# Reviewing a nanobody interface with a DUF6894 protein

A glutamate projects from a helix of the target, a DUF6894 family protein from Mesorhizobium, at a site that mixes acidic and hydrophobic side chains.

Target sequence: MPRFFFDLADDGEIHPDTEGVDLPTLESVENEATRALLEIVKDQKSHGFREVAFRVRDQASQLFVVKVTFELSREVRDG

Starting nanobody: QVQLQESGGGLVQAGGSLRLSCAASGRTSSSYAIGWFRQAPGTEREFVAAISRSDGSTYYADSVKGRFTISIDKAKNTVYLQMNSLKPEDTAVYYCAAGFSLRRTFGIRYWGQGTQVTVSS

Co-folded model of the target and the binder:
């Protein structure tokens, strides 16, 4: 079973995954990375802008990046 | 590197209580959550409880909800698991874990060495 590594990029800081995980297909890797990112964003309070990403690789190369961007913009109100 | 050291395991009678501790040391800034897993012989390691280091939100497996309480002392970087109304099926090695998402193995970055909890009937 192929092994994939999920490096986390959060607030400009990279947190390498040194252990990795065995997953059967690239589609399963994409689904797991997406679900985990959404959990991270849901579980942490955002101050108006937050960007979190998994940079997914195998032992040989970078494969893809899954990124979530949260932005809260408030409109100025008259009166 | 983060090191996790569990303590507080032991033998206890059914209906009793036990408190586990997990002391974290090293660079903990990369770990959003800390919590507990357990593994009984012949089974897969299962999630027990977690607490968010950012807002203190707690999460529990259905099998322990209402009986176990997780808490954190941020000043000591120590997480506690208060286990009440213990049952024989709670018997397992309990592992402290830390990472970005404790619901998935790839979200876990660090494991403790484990502490045995044995609940006799």
């Amino acid at each position: 079973m192929p092994r994939f590594f999920f490096d986390l990029a959060d607030d400009g800081e990279i947190h390498p995954d040194t252990e990795g995980v065995d997953l059967p297909t690239l589609e399963s890797v994409e689904n797991e990375a997406t679900r985990a990112l959404l959990e991270i964003v849901k579980d942490q309070k955002s101050h108006g802008f937050r960007e979190v990403a998994f940079r997914v690789r195998d032992q040989a190369s970078q494969l893809f990046v899954v990124k979530v961007t949260f932005e809260l913009s408030r409109e100025v109100r008259d009166g | 590197q983060v090191q996790l050291q569990e303590s507080g395991g032991g033998l206890v009678q059914a209906g009793g209580s036990l408190r586990l501790s997990c002391a974290a040391s090293g660079r903990t800034s990369s770990s959003y959550a800390i919590g507990w897993f357990r593994q009984a012989p012949g089974t897969e390691r299962e999630f027990v409880a977690a607490i968010s280091r950012s807002d203190g939100s707690t999460y529990y497996a259905d099998s322990v909800k209402g009986r176990f309480t997780i808490s954190i002392d941020k000043a000591k970087n120590t997480v506690y698991l208060q286990m009440n109304s213990l049952k024989p099926e709670d018997t397992a090695v309990y592992y402290c874990a830390a990472g970005f998402s404790l619901r998935r193995t790839f979200g876990i970055r660090y494991w403790g060495q484990g502490t045995q909890v044995t609940v006799s009937s």

That glutamate is the target's Glu32. Numbering is sequential along each chain; edits always name nanobody residues, and the partners they touch belong to the target. All structures and binding changes here are computed, not measured.

## 1. Ser31→Tyr + Gly107→Leu

Ser31 lies in CDR1 and Gly107 in CDR3 of the starting design, which has no reliable pose to define their contacts. The variant is predicted to bind more tightly and becomes the running best. Leu107 rests against the target's Ile40 and Phe54, while Tyr31 finds no lasting partner. Leucine plausibly supplies hydrophobic surface that glycine lacks.

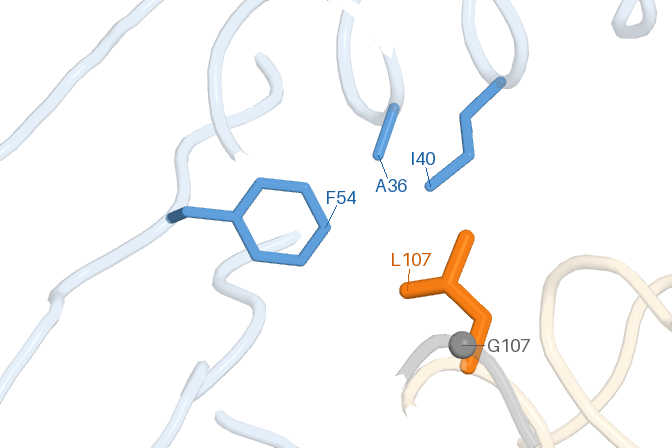
Gly107→Leu near target Ala36, Ile40 and Phe54, with the old side chain gray, the new one orange and target residues blue. Only one of the repeated predictions is pictured each time, with dashes for its possible hydrogen bonds; the text goes by what most predictions agree on, which may be fewer bonds.

## 2. Ser29→His + Ser30→His

In CDR1, Ser29 hydrogen-bonds to the target's Glu13 and Ser30 grazes His15. Predicted binding weakens, and the edits are dropped. No dependable pose emerges; adjacent rings may crowd this strand.

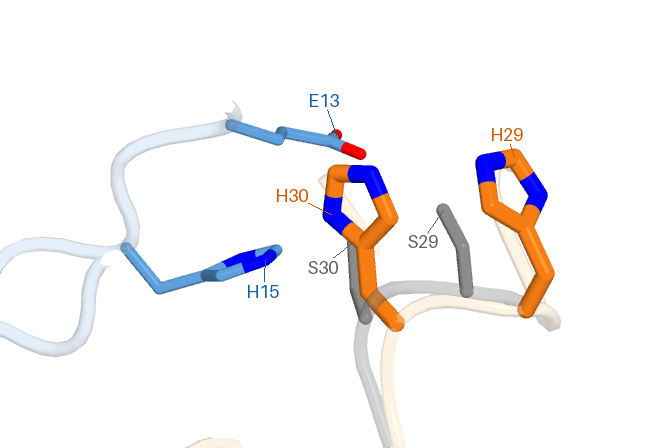
Ser29→His + Ser30→His laid onto the earlier pose, beside target Glu13 and His15.

## 3. Ser29→Thr + Tyr32→Lys

Ser29 bonds to the target's Glu13, while Tyr32, also in CDR1, hydrogen-bonds to Asp10 and leans on Ile40 and Gln44. This pair is predicted to bind more weakly and is set aside. The pose becomes uncertain, perhaps because lysine cannot reproduce tyrosine's flat packing surface.

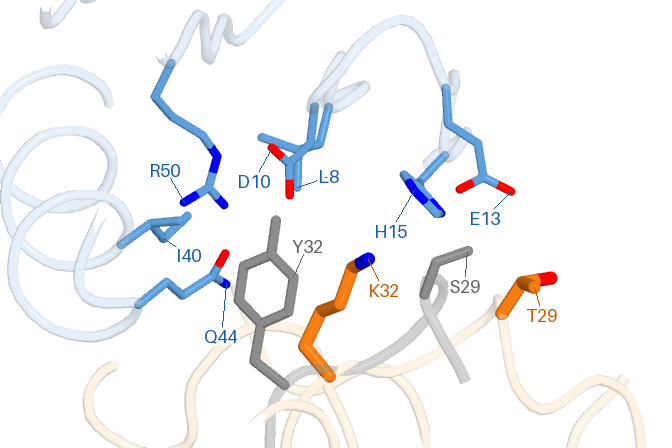
Ser29→Thr + Tyr32→Lys with target Asp10, Glu13, Ile40 and Gln44.

## 4. Tyr32→Gly + Ser54→Arg

Tyr32 touches the target's Asp10, Ile40 and Gln44, and Ser54 in CDR2 hydrogen-bonds to the Asp43 backbone. Weaker binding is predicted, so the running best stands. The model finds no convincing placement. Removing the ring or adding a bulky arginine could each explain it.

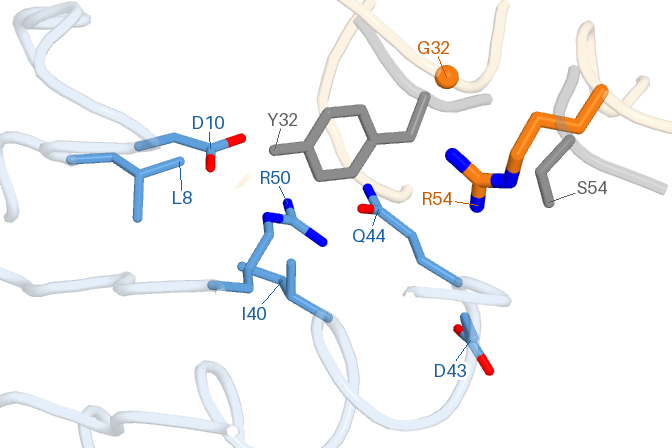
Tyr32→Gly + Ser54→Arg with target Asp10, Ile40, Asp43 and Gln44.

## 5. Asp55→Glu + Phe106→His

Asp55 in CDR2 has no stable partner; Phe106 in CDR3 lies against the target's Phe6, Val21 and Ala36. The variant is predicted to bind much more tightly, and both edits carry forward. The longer Glu55 reaches Lys45. His106 still meets Phe6 and Val21 but trades Ala36 for a hydrogen bond to Glu32, and the nanobody's Ser101 gains one to Glu39. A polar ring seems suited to this boundary between hydrophobic and acidic surface, though either edit may drive the gain.

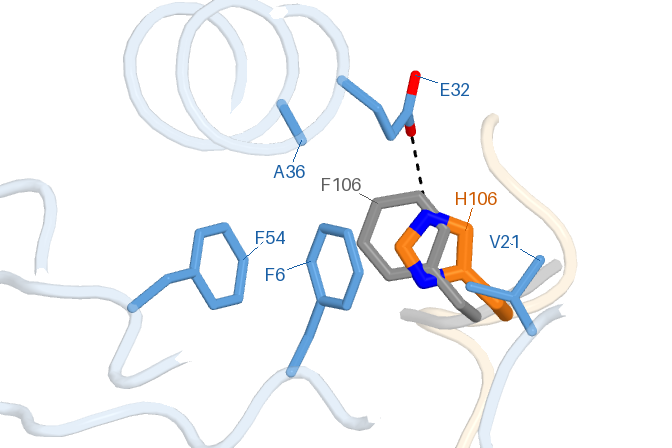
Phe106→His among target Phe6, Val21, Glu32 and Ala36.

## 6. Ser29→Lys + Leu102→Phe

Ser29 hydrogen-bonds to the target's Glu13 and, through its backbone, His15; Leu102 in CDR3 makes no consistent contact. Predicted binding tightens, making this the running best. Yet Lys29 only brushes those residues and Phe102 remains unengaged, so their contacts do not explain it. The interface may shift: the nanobody's Tyr32 gains His47 and Phe49 and its Ser52 bonds to Gln44, while its Ser101 bond and Arg104 packing with Glu39 disappear.

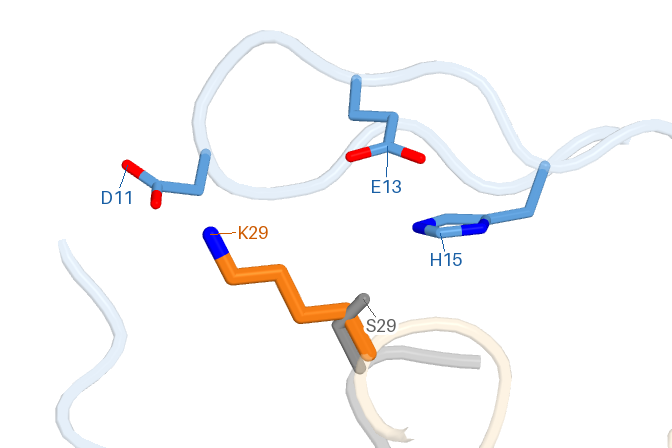
Ser29→Lys beside target Glu13 and His15.

## 7. Ser54→Asn + Ser101→Val

Ser54 rests on the target's Ser46, and Ser101 in CDR3 skims Glu39 and Ile40. The pair is predicted to bind more weakly and is discarded. Val101 packs against both helix residues, and the nanobody's Arg103 gains a salt bridge to Glu39. However, Asn54 disengages, and the nanobody's Tyr32 and Ser52 lose their newly gained contacts, which may outweigh the additions.

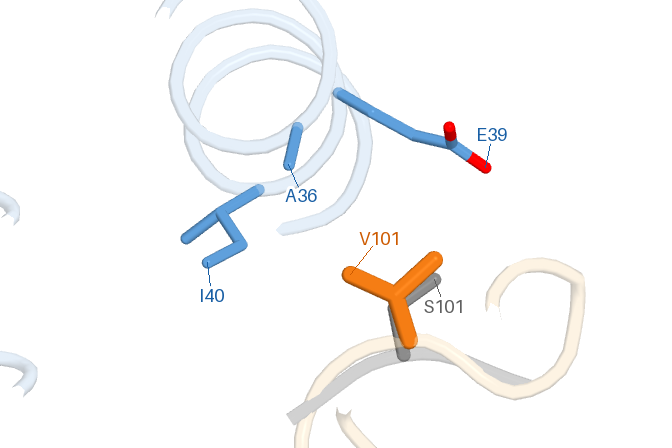
Ser101→Val beside target Glu39 and Ile40.

## 8. Arg103→Tyr + Arg104→Lys

These CDR3 arginines line the target's helix: Arg103 forms a salt bridge with Asp43, and Arg104 with Glu32 and Glu39. Predicted binding falls sharply, and neither edit stays. Tyr103 lies along Glu32, Ala36 and Glu39, hydrogen-bonding to Glu32, while Lys104 bridges only to Glu32. Losing charge pairing with Glu39 and Asp43 is a likely cost.

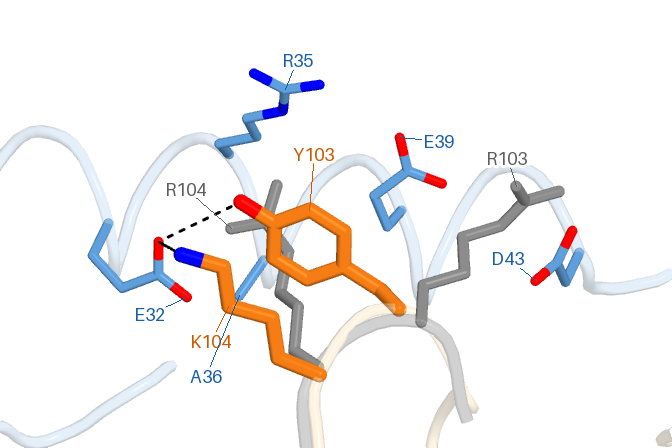
Arg103→Tyr + Arg104→Lys along target Glu32, Glu39 and Asp43.

## 9. Tyr32→His + Arg109→Asp

Tyr32 bonds to the target's Asp10 amid Leu8, Ile40, Gln44, His47 and Phe49. Arg109 in CDR3 hydrogen-bonds to the Phe6 backbone and touches Asp17. The variant is predicted to bind far more weakly and is rejected. His32 bonds to Asp10 and Gln44 but gives up the hydrophobic packing, and Asp109 sits near Asp17, where like charges probably repel.

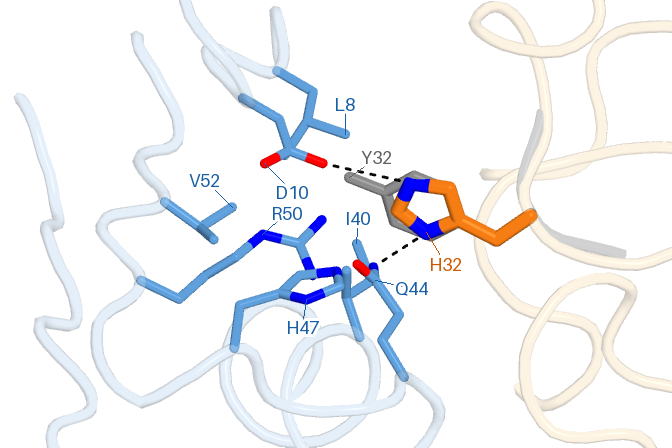
Tyr32→His among target Leu8, Asp10, Ile40, Gln44 and His47.

## 10. Arg27→Tyr + Phe100→Val

Arg27 in CDR1 forms a salt bridge with the target's Glu13; Phe100 in CDR3 covers Leu8 and His15. A large loss of binding is predicted, leaving the running best unchanged. Tyr27 has no regular partner, and Val100 keeps the same neighbors with a smaller side chain. The missing charge and thinner packing may both matter.

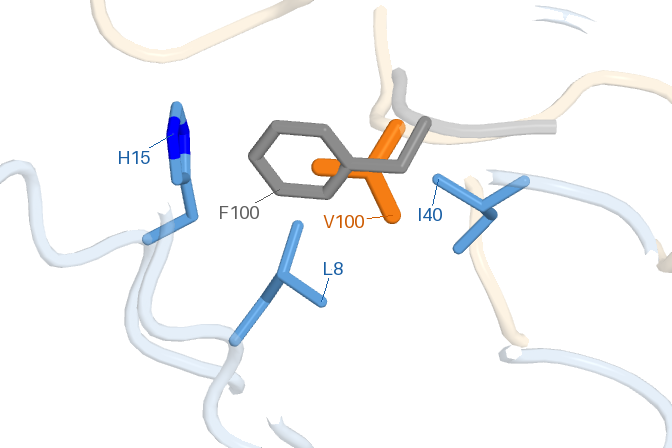
Phe100→Val beside target Leu8 and His15.

## 11. Ser52→Asp + Arg103→Leu

Ser52 in CDR2 hydrogen-bonds to the target's Gln44, while Arg103 lies along Glu39 and pairs with Asp43. Modelled binding is much weaker, so the edits are dropped. Asp52 loses contact and Leu103 hardly reaches the helix. Adding negative charge and removing positive charge probably both suit this acidic surface poorly.

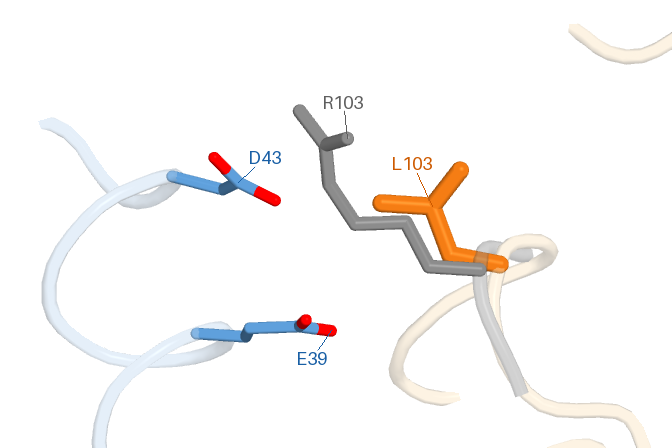
Arg103→Leu beside target Glu39 and Asp43.

## 12. Phe100→Tyr + Arg104→Gly

Phe100 sits on the target's Leu8 and His15; Arg104 spans Glu32, Arg35, Ala36 and Glu39. This combination is predicted to bind far more weakly and is not kept. No trustworthy pose remains. Deleting arginine's salt bridges is a plausible cause, although the added hydroxyl is not tested separately.

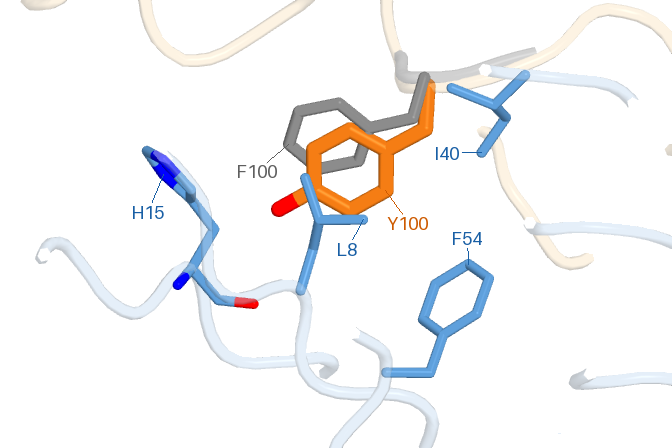
Phe100→Tyr laid onto the earlier pose, near target Leu8 and His15.

## 13. Ser54→Asp + His106→Phe

Ser54 touches the target's Ser46, and His106 meets Phe6 and Val21 while bonding to Glu32. Predicted binding drops steeply, and the running best holds. Asp54 disengages; Phe106 keeps the hydrophobic partners but loses Glu32, and the nanobody's Arg104 no longer packs against Glu32 or Arg35. This fits a role for histidine's hydrogen bond, though the aspartate may share responsibility.

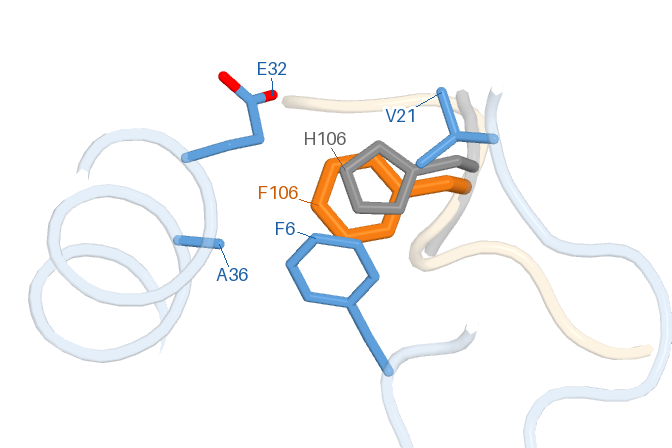
His106→Phe among target Phe6, Val21 and Glu32.

## 14. Tyr32→Phe + Arg103→Pro

Tyr32 hydrogen-bonds to the target's Asp10, and Arg103 pairs with Asp43. The prediction is for much weaker binding, so both edits are abandoned. The pose is unresolved. Phenylalanine lacks the bonding hydroxyl, while proline removes a charge and may distort CDR3.

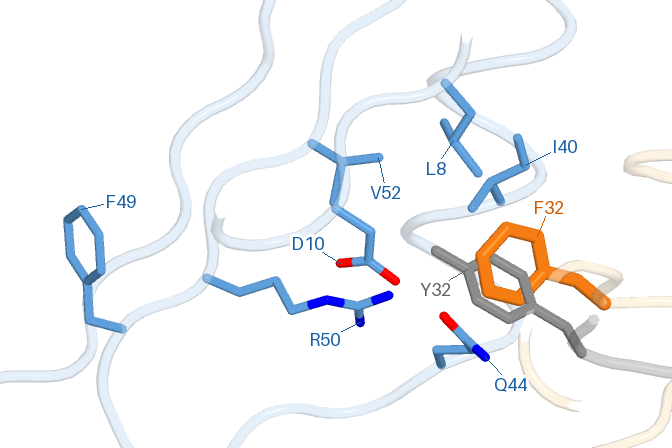
Tyr32→Phe near target Leu8, Asp10, Ile40, Gln44 and Phe49.

## 15. Ser52→Gln + Phe100→Trp

Ser52 bonds to the target's Gln44, and Phe100 contacts Leu8 and His15. The variant is expected to bind much more weakly and is passed over. Gln52 only grazes Asp43 and Gln44. Trp100 extends to Asp17 and Phe54, but the nanobody's Tyr32 loses His47 and Phe49, and its Ser54 loses Ser46. The larger side chains may displace the neighboring loops.

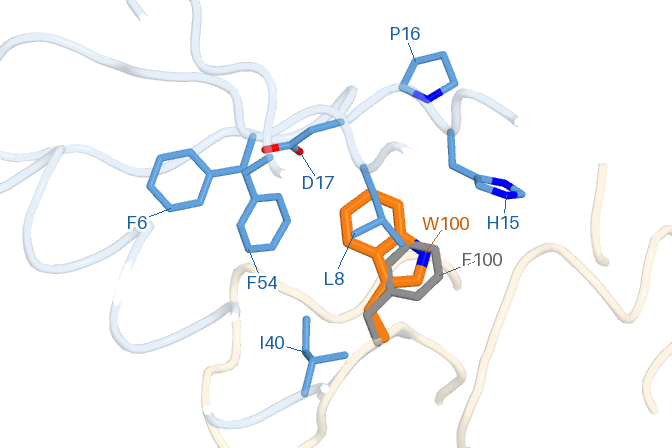
Phe100→Trp among target Leu8, His15, Asp17 and Phe54.

## 16. Ser54→His + Phe100→Met

Ser54 lies against the target's Ser46, and Phe100 against Leu8 and His15. Binding is predicted to weaken, and the pair is not retained. His54 moves to His47, while Met100 keeps phenylalanine's partners. The contacts offer no clear explanation, though flexible methionine may pack less snugly.

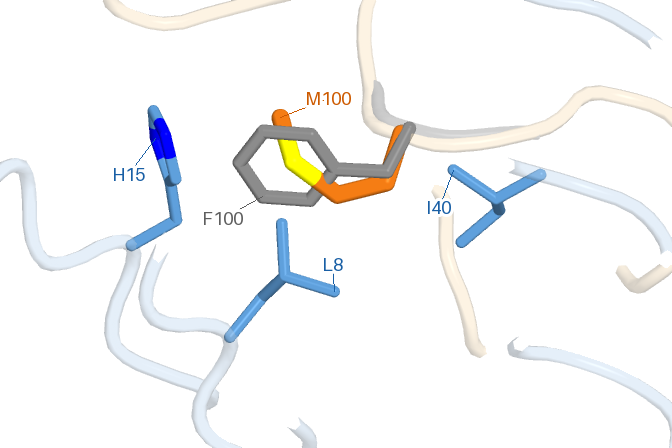
Phe100→Met beside target Leu8 and His15.

## What the predictions favor

The overall best is variant 6, which has a confidently modelled interface and is predicted to bind far more tightly than the start. It carries Ser29→Lys + Ser31→Tyr + Asp55→Glu + Leu102→Phe + Phe106→His + Gly107→Leu.

Final nanobody: QVQLQESGGGLVQAGGSLRLSCAASGRTKSYYAIGWFRQAPGTEREFVAAISRSEGSTYYADSVKGRFTISIDKAKNTVYLQMNSLKPEDTAVYYCAAGFSFRRTHLIRYWGQGTQVTVSS

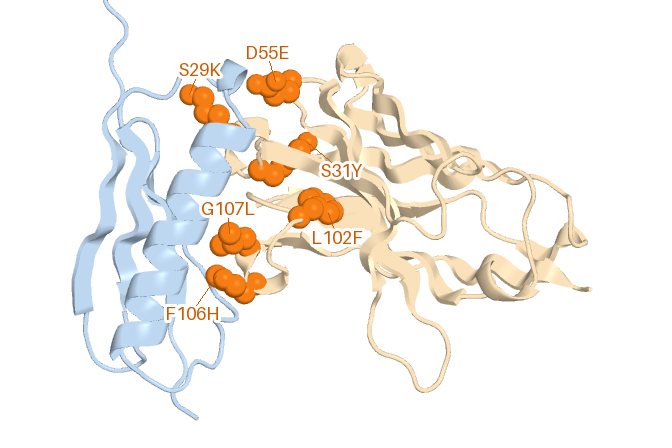
The final complex, with the target pale blue, the nanobody pale orange and side chains that differ from the start as orange spheres.

Because edits come in pairs, individual preferences are inferences. The predictions favor positive charge against the target's acids: nanobody Arg103 at Asp43, Arg104 at Glu32 and Glu39, Arg27 at Glu13, and Arg109 near Asp17.

They also favor rings that both pack and hydrogen-bond, with nanobody Tyr32 bonding to Asp10 and His106 to Glu32. Hydrophobic side chains suit the strands, where nanobody Phe100 covers Leu8 and His15, and Leu107 meets the target's Phe54. In CDR2, small Ser52 and Ser54 fit against Gln44 and Ser46, while Glu55 forms a salt bridge with Lys45 and hydrogen-bonds to Ser46.

The modelled results argue against removing those arginines, putting aspartate at nanobody positions 52, 54 or 109, enlarging those serines, or replacing Tyr32 or Phe100, even with side chains that touch the same partners.